# Nanobody mutations against a DUF3067 family protein

Target, a DUF3067 family protein from Trebouxiophyceae: MEKARLRLSRTFETPSISGQELRDLIVEKWGRSYDTRLHKRGQRMYLQIMWKFLEQRSFHLNENEYQAQLDAVAEYLTLWRVGPTVRAAIRSAPPRGPGYTGGGGARAVSIPLDVQVDGARSGEWDSF

Starting nanobody, numbered sequentially rather than by an antibody scheme: EVQLVESGGGLVQAGGSLRLSCVASGIDISNSMMAWYRQPPGNERDWVATILDGYAIYADSVKGRFTVSRDNAKNTLYLQMNSLEPEDTATYYCWDYFHPIWGQGTLVTVSS

Backbone model:
């Protein structure tokens, strides 16, 4: 009984996100398998959805390499228990995705993450 | 120009240890998401480990045996491999997810 109740609770509130789910969210929202990166600025971590994408002929990774990178990004998101944050942010983002600006620059979609990076907090994060 | 140069491979007996090095130039690895991959003979490249901002994650097959680290002053990524098994035989590559380019790799051969 206890294990079944815990499994059900974790299913409804799971902080985990797979690389495949992350890809599906991005493609459903913006139509392309956009590149991603994790970027720390000051004390805050960001998930950035970059303007280059797998479906470009010039993209620097093949399918398997892209998926492996995305799986690694998703494992960090799971470690930090920010899966729900990322789901909500992508679903609520404007329909215009990453792209080039008119001045020769480019724009990523940046999702701020609430990350506690010291190891002493990992148990606290597990309660999400 | 960005370059990653792997070294430290060789022939080792099962149960032995090796430390691989990846010296980067043209980029600063201190804030990068870096990884080790390996390509067994005749197979596709497999992920081994990733390090970002003091956090490391590992493939299940190497957990507890391999440790990734870096020395920012030397712009160098390391892979410490302990308790080596014949299944660890592969060419090992380092990788920067933010400036993705492959080097030549370094061959590790683990004999029975």
């Amino acid at each position: 009984m206890e294990k079944a109740r815990l499994r059900l609770s974790r299913t409804f509130e799971t902080p985990s996100i797979s690389g495949q789910e992350l890809r599906d969210l991005i493609v459903e929202k913006w139509g392309r398998s956009y590149d991603t990166r994790l970027h720390k600025r000051g004390q805050r971590m960001y998930l950035q959805i970059m303007w280059k994408f797998l479906e470009q002929r010039s993209f620097h990774l093949n399918e398997n390499e892209y998926q492996a990178q995305l799986d690694a990004v998703a494992e960090y998101l799971t470690l930090w228990r920010v899966g729900p944050t990322v789901r909500a942010a992508i679903r609520s983002a404007p329909p215009r995705g990453p792209g080039y600006t008119g001045g020769g620059g480019a724009r990523a979609v940046s999702i701020p993450l609430d990350v506690q990076v010291d190891g002493a907090r990992s148990g606290e994060w597990d309660s999400f | 120009e960005v370059q990653l140069v792997e070294s430290g491979g060789g022939l080792v007996q099962a149960g032995g240890s090796l430390r691989l090095s990846c010296v980067a130039s043209g980029i600063d690895i201190s804030n990068s998401m870096m990884a080790w991959y390996r390509q067994p003979p005749g197979n596709e490249r497999d992920w081994v480990a990733t390090i970002l901002d003091g956090y490391a994650i590992y493939a299940d097959s190497v957990k507890g045996r391999f440790t990734v680290s870096r020395d920012n002053a030397k712009n160098t990524l390391y892979l410490q491999m302990n308790s080596l098994e014949p299944e660890d035989t592969a060419t090992y590559y380092c990788w920067d997810y933010f400036h993705p380019i492959w080097g030549q790799g370094t061959l590790v051969t683990v004999s029975s």

Every structure and outcome described here is a computed prediction, and none comes from a measurement.

## Step 1: I57L

With I57L in CDR2, the nanobody outperforms the starting design in silico. Ile57 lies against Glu75 and Tyr76 on a target helix, and leucine keeps both contacts while also reaching Ala72. Elsewhere, binder Met33 gains contacts with target Leu38, Ala72 and Val73, and binder Thr50 loses a backbone hydrogen bond with target Tyr76. Leucine branches farther from the backbone than isoleucine, which may suit this helix better. The mutation is carried forward.

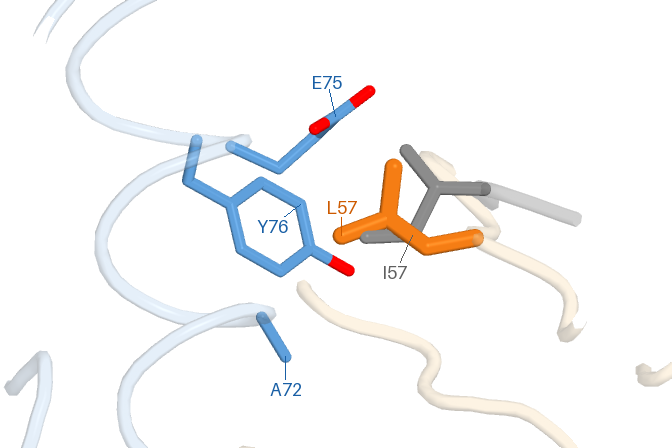
I57L, with the old side chain in gray, the new one in orange and target Ala72, Glu75 and Tyr76 in blue. In every panel, a dashed line is a polar contact in that particular model; some don't hold up in repeat predictions, and the text doesn't count them.

## Step 2: L57Y

Computed binding goes down sharply with L57Y. The variant cannot be placed reliably on the target, so its contacts are unknown. A large phenol ring plausibly fits poorly where leucine meets target Ala72, Glu75 and Tyr76. Leu57 stays.

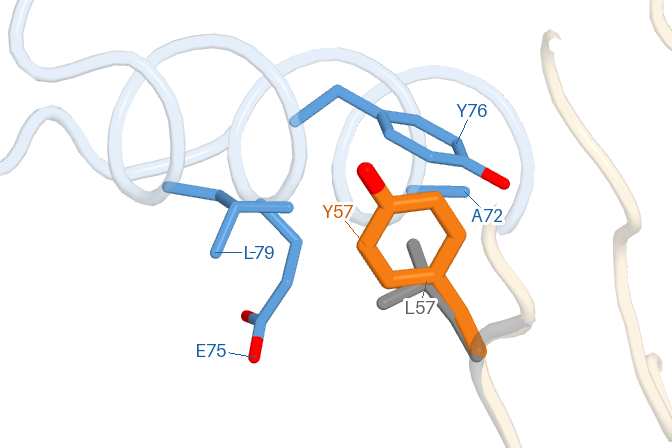
L57Y overlaid on the earlier pose, beside target Ala72, Glu75, Tyr76 and Leu79.

## Step 3: P100R

P100R, in CDR3, is inferior by the score to the best design so far and is dropped. Pro100 rests against target His60, whereas the arginine variant has no dependable binding geometry. Replacing a compact ring with a long, charged chain may cost both that contact and proline's restraint on the loop.

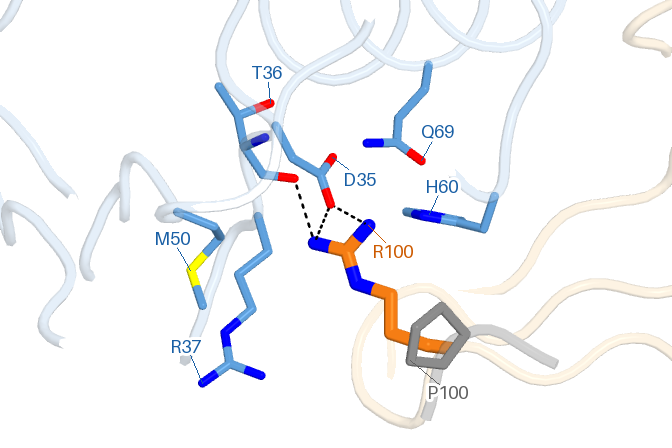
P100R among target residues including Asp35, Arg37 and His60.

## Step 4: L57F

The L57F variant is expected to be a much weaker binder, and it is not kept. Leucine's contacts with the target helix give way to an uncertain arrangement. Phenylalanine lacks tyrosine's hydroxyl yet also fares badly, which suggests that the bulk or flat shape of the ring is the difficulty for both.

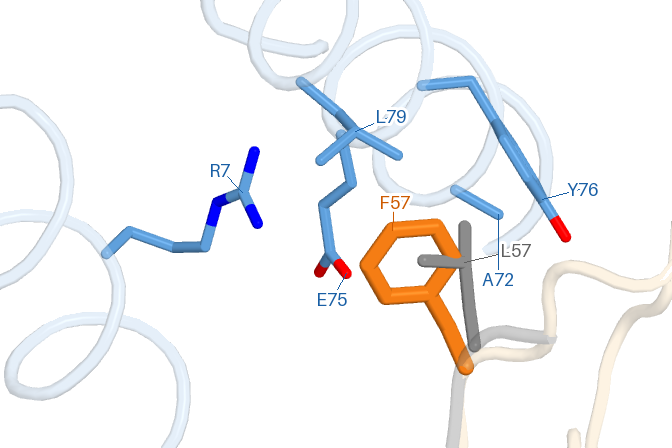
L57F with target Arg7, Ala72, Glu75, Tyr76 and Leu79.

## Step 5: M33F

The CDR1 mutation M33F underperforms in silico. In the best design so far, Met33 touches a largely nonpolar patch formed by target Leu38, Ala72, Val73 and Tyr76. No trustworthy complex emerges with phenylalanine. Both side chains are hydrophobic, but flexible methionine can probably follow this surface in a way that a rigid ring cannot. Met33 is retained.

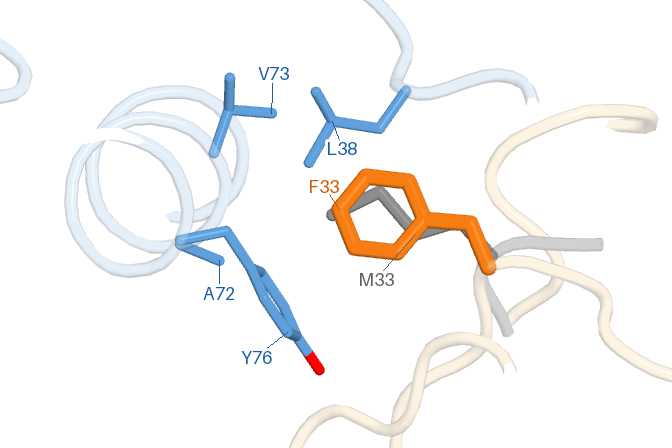
M33F next to target Leu38, Ala72, Val73 and Tyr76.

## Step 6: L57V

Shortening the side chain with L57V sends computed binding far down, so leucine remains. The variant's position on the target is unresolved. Valine is still aliphatic, but it may be too short to span target Ala72, Glu75 and Tyr76 as leucine does.

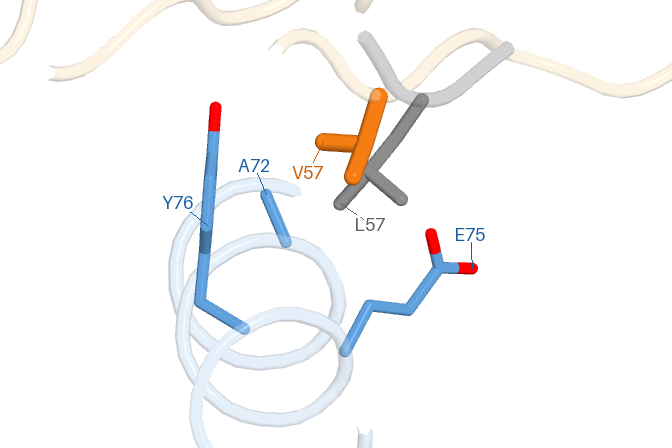
L57V alongside target Ala72, Glu75 and Tyr76.

## Step 7: A56Y

By the score, A56Y in CDR2 is far inferior and is discarded. Ala56 only grazes target Tyr76, and the tyrosine variant has no reliable placement, so the contacts do not explain the size of the loss. One possibility is that a bulky residue disturbs the loop that presents binder Tyr55 and Leu57.

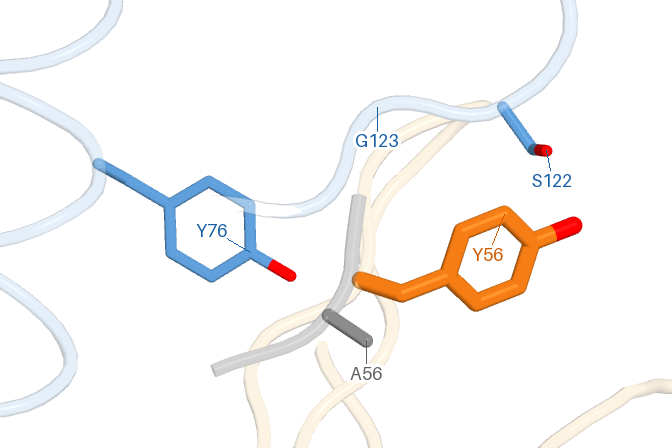
A56Y with target Tyr76, Ser122 and Gly123.

## Step 8: L57K

L57K underperforms the best design so far by a wide margin in silico. Since Leu57 touches target Glu75, a lysine might seem able to form a salt bridge, but the prediction gives no credible complex to support one. The nonpolar fit against target Ala72 and Tyr76 probably matters more than the nearby charge. Leu57 is kept.

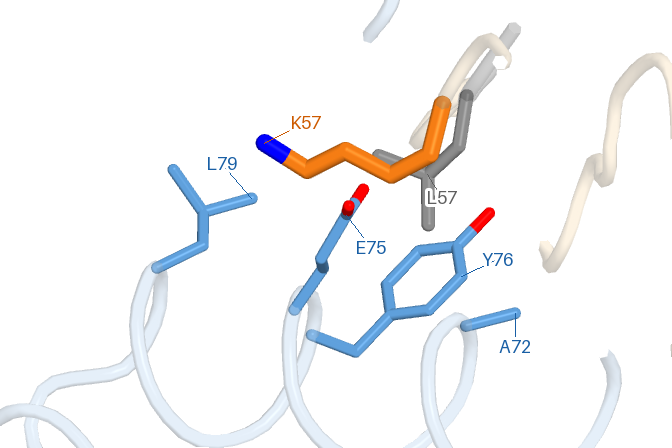
L57K near target Ala72, Glu75, Tyr76 and Leu79.

## Step 9: D53V

A much weaker binder is expected from D53V in CDR2, and the mutation is set aside. Asp53 lies against target Lys40 and forms a salt bridge with it. Valine has no charge to offer that lysine, and the variant's binding mode is uncertain. Loss of the ion pair is a likely cause.

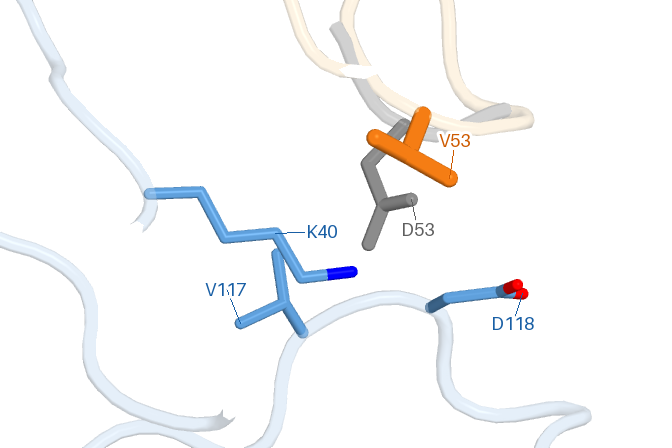
D53V superimposed on the earlier pose, with target Lys40, Val117 and Asp118.

## Step 10: P100D

Computed binding drops steeply with P100D. Proline's contact with target His60 has no identifiable replacement, because the variant is not docked with any certainty. Aspartate may loosen CDR3 while placing a charge, which is costly to bury, where a nonpolar ring fits. Pro100 stays.

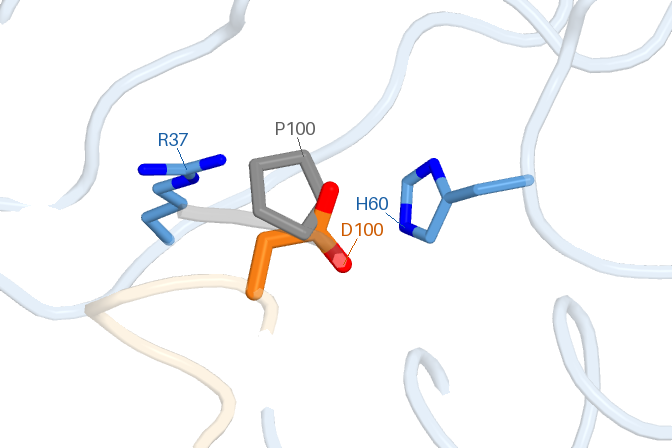
P100D beside target Arg37 and His60.

## Step 11: T50F

T50F, in CDR2, leaves computed binding about the same. Thr50 touches target Tyr76, while phenylalanine lies along an earlier stretch of the same helix, on Ala68, Gln69 and Ala72. Meanwhile, binder Met33 loses contact with target Leu38 and Ala72, and binder Glu44 loses its hydrogen bond to target Asn64. The gains and losses appear to cancel, showing that new packing at one position need not help the whole interface. The best design so far keeps Thr50.

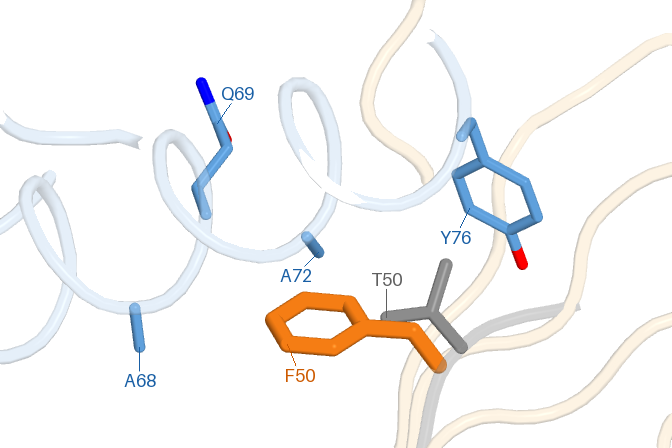
T50F with target Ala68, Gln69, Ala72 and Tyr76.

## Step 12: Y97I

The CDR3 mutation Y97I is greatly inferior by the score and is not adopted. Tyr97 sits against target Arg37 and Gln69, both polar, and the isoleucine variant yields no convincing pose. A purely hydrocarbon side chain, branched close to the backbone, may be a poor match for surroundings rich in hydrogen-bonding groups.

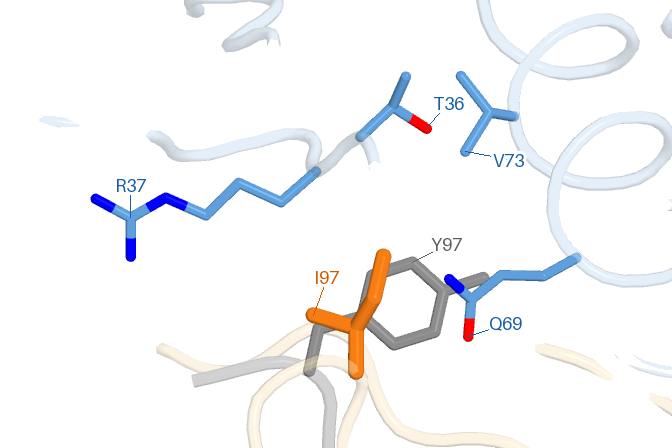
Y97I among target Thr36, Arg37, Gln69 and Val73.

## Step 13: P100H

With P100H, the nanobody is expected to be a weaker binder, so proline is retained. Histidine could in principle stack on target His60, which Pro100 touches, but the modelled complex is too uncertain to show this. Together with the arginine and aspartate results, the loss points to a preference for proline's compact shape or its constrained backbone.

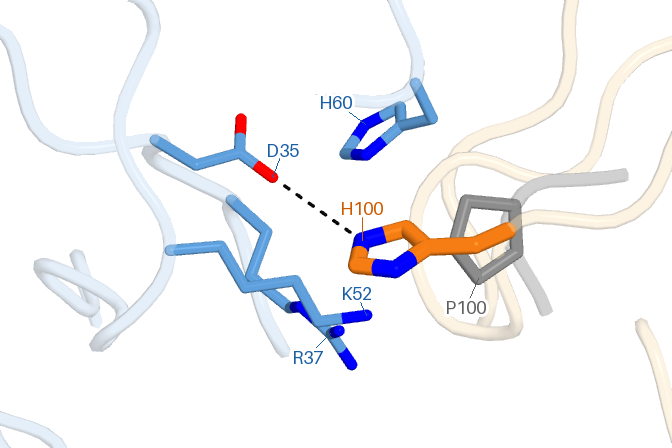
P100H near target Asp35, Arg37, Lys52 and His60.

## Step 14: L57A

L57A underperforms heavily in silico, and Leu57 stays. The variant has no well-defined placement, and a lone methyl group is unlikely to cover target Ala72, Glu75 and Tyr76. With smaller, aromatic and charged replacements all faring poorly, this position seems to need an aliphatic side chain of leucine's size.

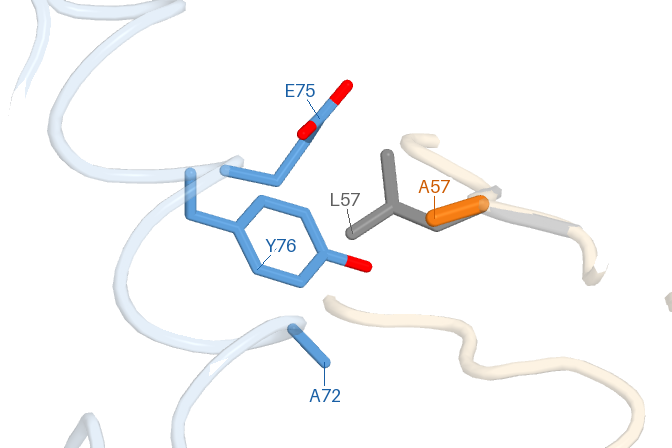
L57A overlaid on the earlier pose, with target Ala72, Glu75 and Tyr76.

## Step 15: D53K

Reversing the charge with D53K makes computed binding go down markedly. Aspartate's salt bridge to target Lys40 is no longer possible, and two lysines could repel each other, although the new geometry cannot be trusted. Because neutral valine also does badly, the simplest reading is that the negative charge itself is valuable. Asp53 remains.

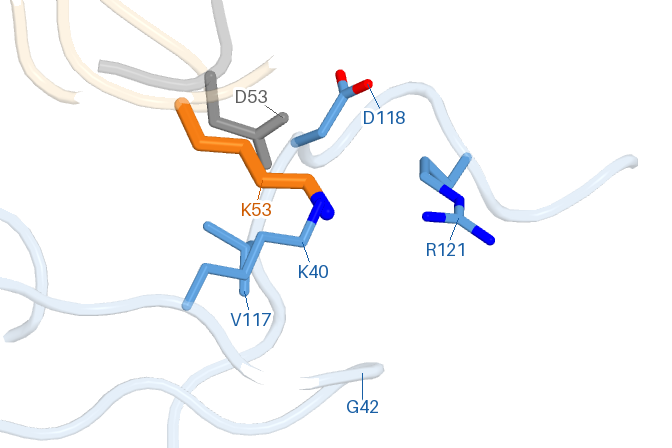
D53K laid onto the earlier pose, with target residues including Lys40, Asp118 and Arg121.

## Step 16: N31D

N31D, in CDR1, is far superior by the score to the best design so far. The residue itself hardly meets the target: Asn31 only brushes target Lys40, and Asp31 only brushes target Leu38.

The nanobody does shift on the target. Its Thr50 regains the backbone hydrogen bond with target Tyr76, its Tyr55 reaches target Trp80, and its Trp95 meets target Glu65. In exchange, binder Met33 loses target Leu38 and Val73, and binder Tyr37 loses target Glu65. These changes do not clearly account for so large a gain. Longer-range attraction to positive target residues such as Lys40 is conceivable, but Asp31 forms no salt bridge in the model. N31D is carried forward with I57L.

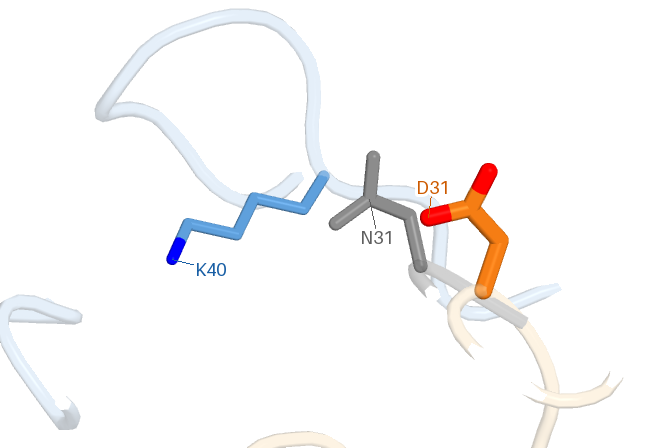
N31D shown with target Lys40.

## Step 17: Y97N

Computed binding goes up with Y97N. In the best design so far, Tyr97 lies on target Ala68, Gln69 and Ala72 and has a backbone hydrogen bond with Gln69. Asparagine instead hydrogen bonds to the backbone of Thr36 and Leu38 on a target strand, rests against Arg37 between them, and also hydrogen bonds to Gln69.

The pose shifts again. Binder Met33 trades target Ala72 for Val73, while framework residues Tyr37 and Glu44 recover their contacts with target Glu65 and Asn64, respectively. Binder Thr50 loses its backbone hydrogen bond with target Tyr76, and binder Tyr55 leaves target Trp80.

A small amide can both donate and accept hydrogen bonds, which suits exposed strand backbone. That may explain why asparagine helps where isoleucine does not, although isoleucine was tried before N31D was present. Y97N is kept.

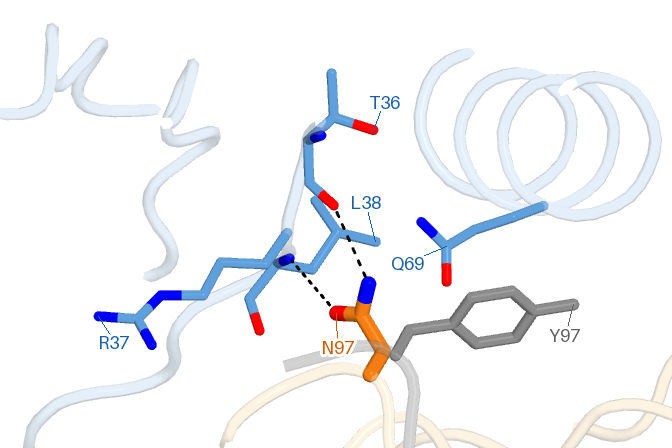
Y97N with the previous binder laid onto the new pose, beside target Thr36, Arg37, Leu38 and Gln69.

## I57L, N31D and Y97N together

The best design overall carries these three mutations and is expected to be a much stronger binder than the starting nanobody. Its interface is predicted with confidence.

Final sequence: EVQLVESGGGLVQAGGSLRLSCVASGIDISDSMMAWYRQPPGNERDWVATILDGYALYADSVKGRFTVSRDNAKNTLYLQMNSLEPEDTATYYCWDNFHPIWGQGTLVTVSS

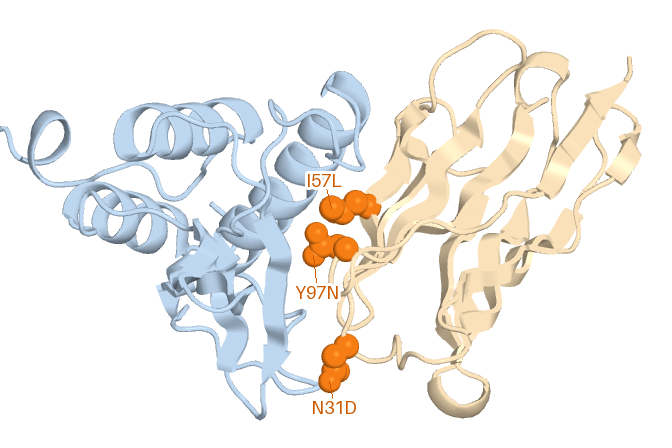
The final complex, with the target in pale blue, the binder in pale orange and the side chains from N31D, I57L and Y97N as orange spheres.

## What the target wants from a binder

The predictions favor closely fitted nonpolar side chains around target Tyr76 and its helix. Leucine is the best residue tried at binder position 57, and flexible methionine is preferred to phenylalanine at 33. Position 50 accepts phenylalanine without any gain over threonine. Binder Leu52 and Tyr55 also engage target Tyr76, while binder Trp95 and Trp102 meet target His60 and Leu61, and binder Arg45 pairs with target Glu65. None of these five is mutated, so their importance is untested.

At the target's strands, the predictions favor specific polar partners: binder Asp53 for the salt bridge to target Lys40, and binder Asn97 for the backbone of target Thr36 and Leu38. They also strongly favor aspartate over asparagine at binder position 31, for reasons the contacts leave open, and proline at 100, against target His60.

The binder changes to avoid, by these predictions, are aromatic rings at 33, 56 or 57, a shorter side chain or lysine at 57, loss of the acid at 53, isoleucine at 97, and arginine, aspartate or histidine in place of Pro100.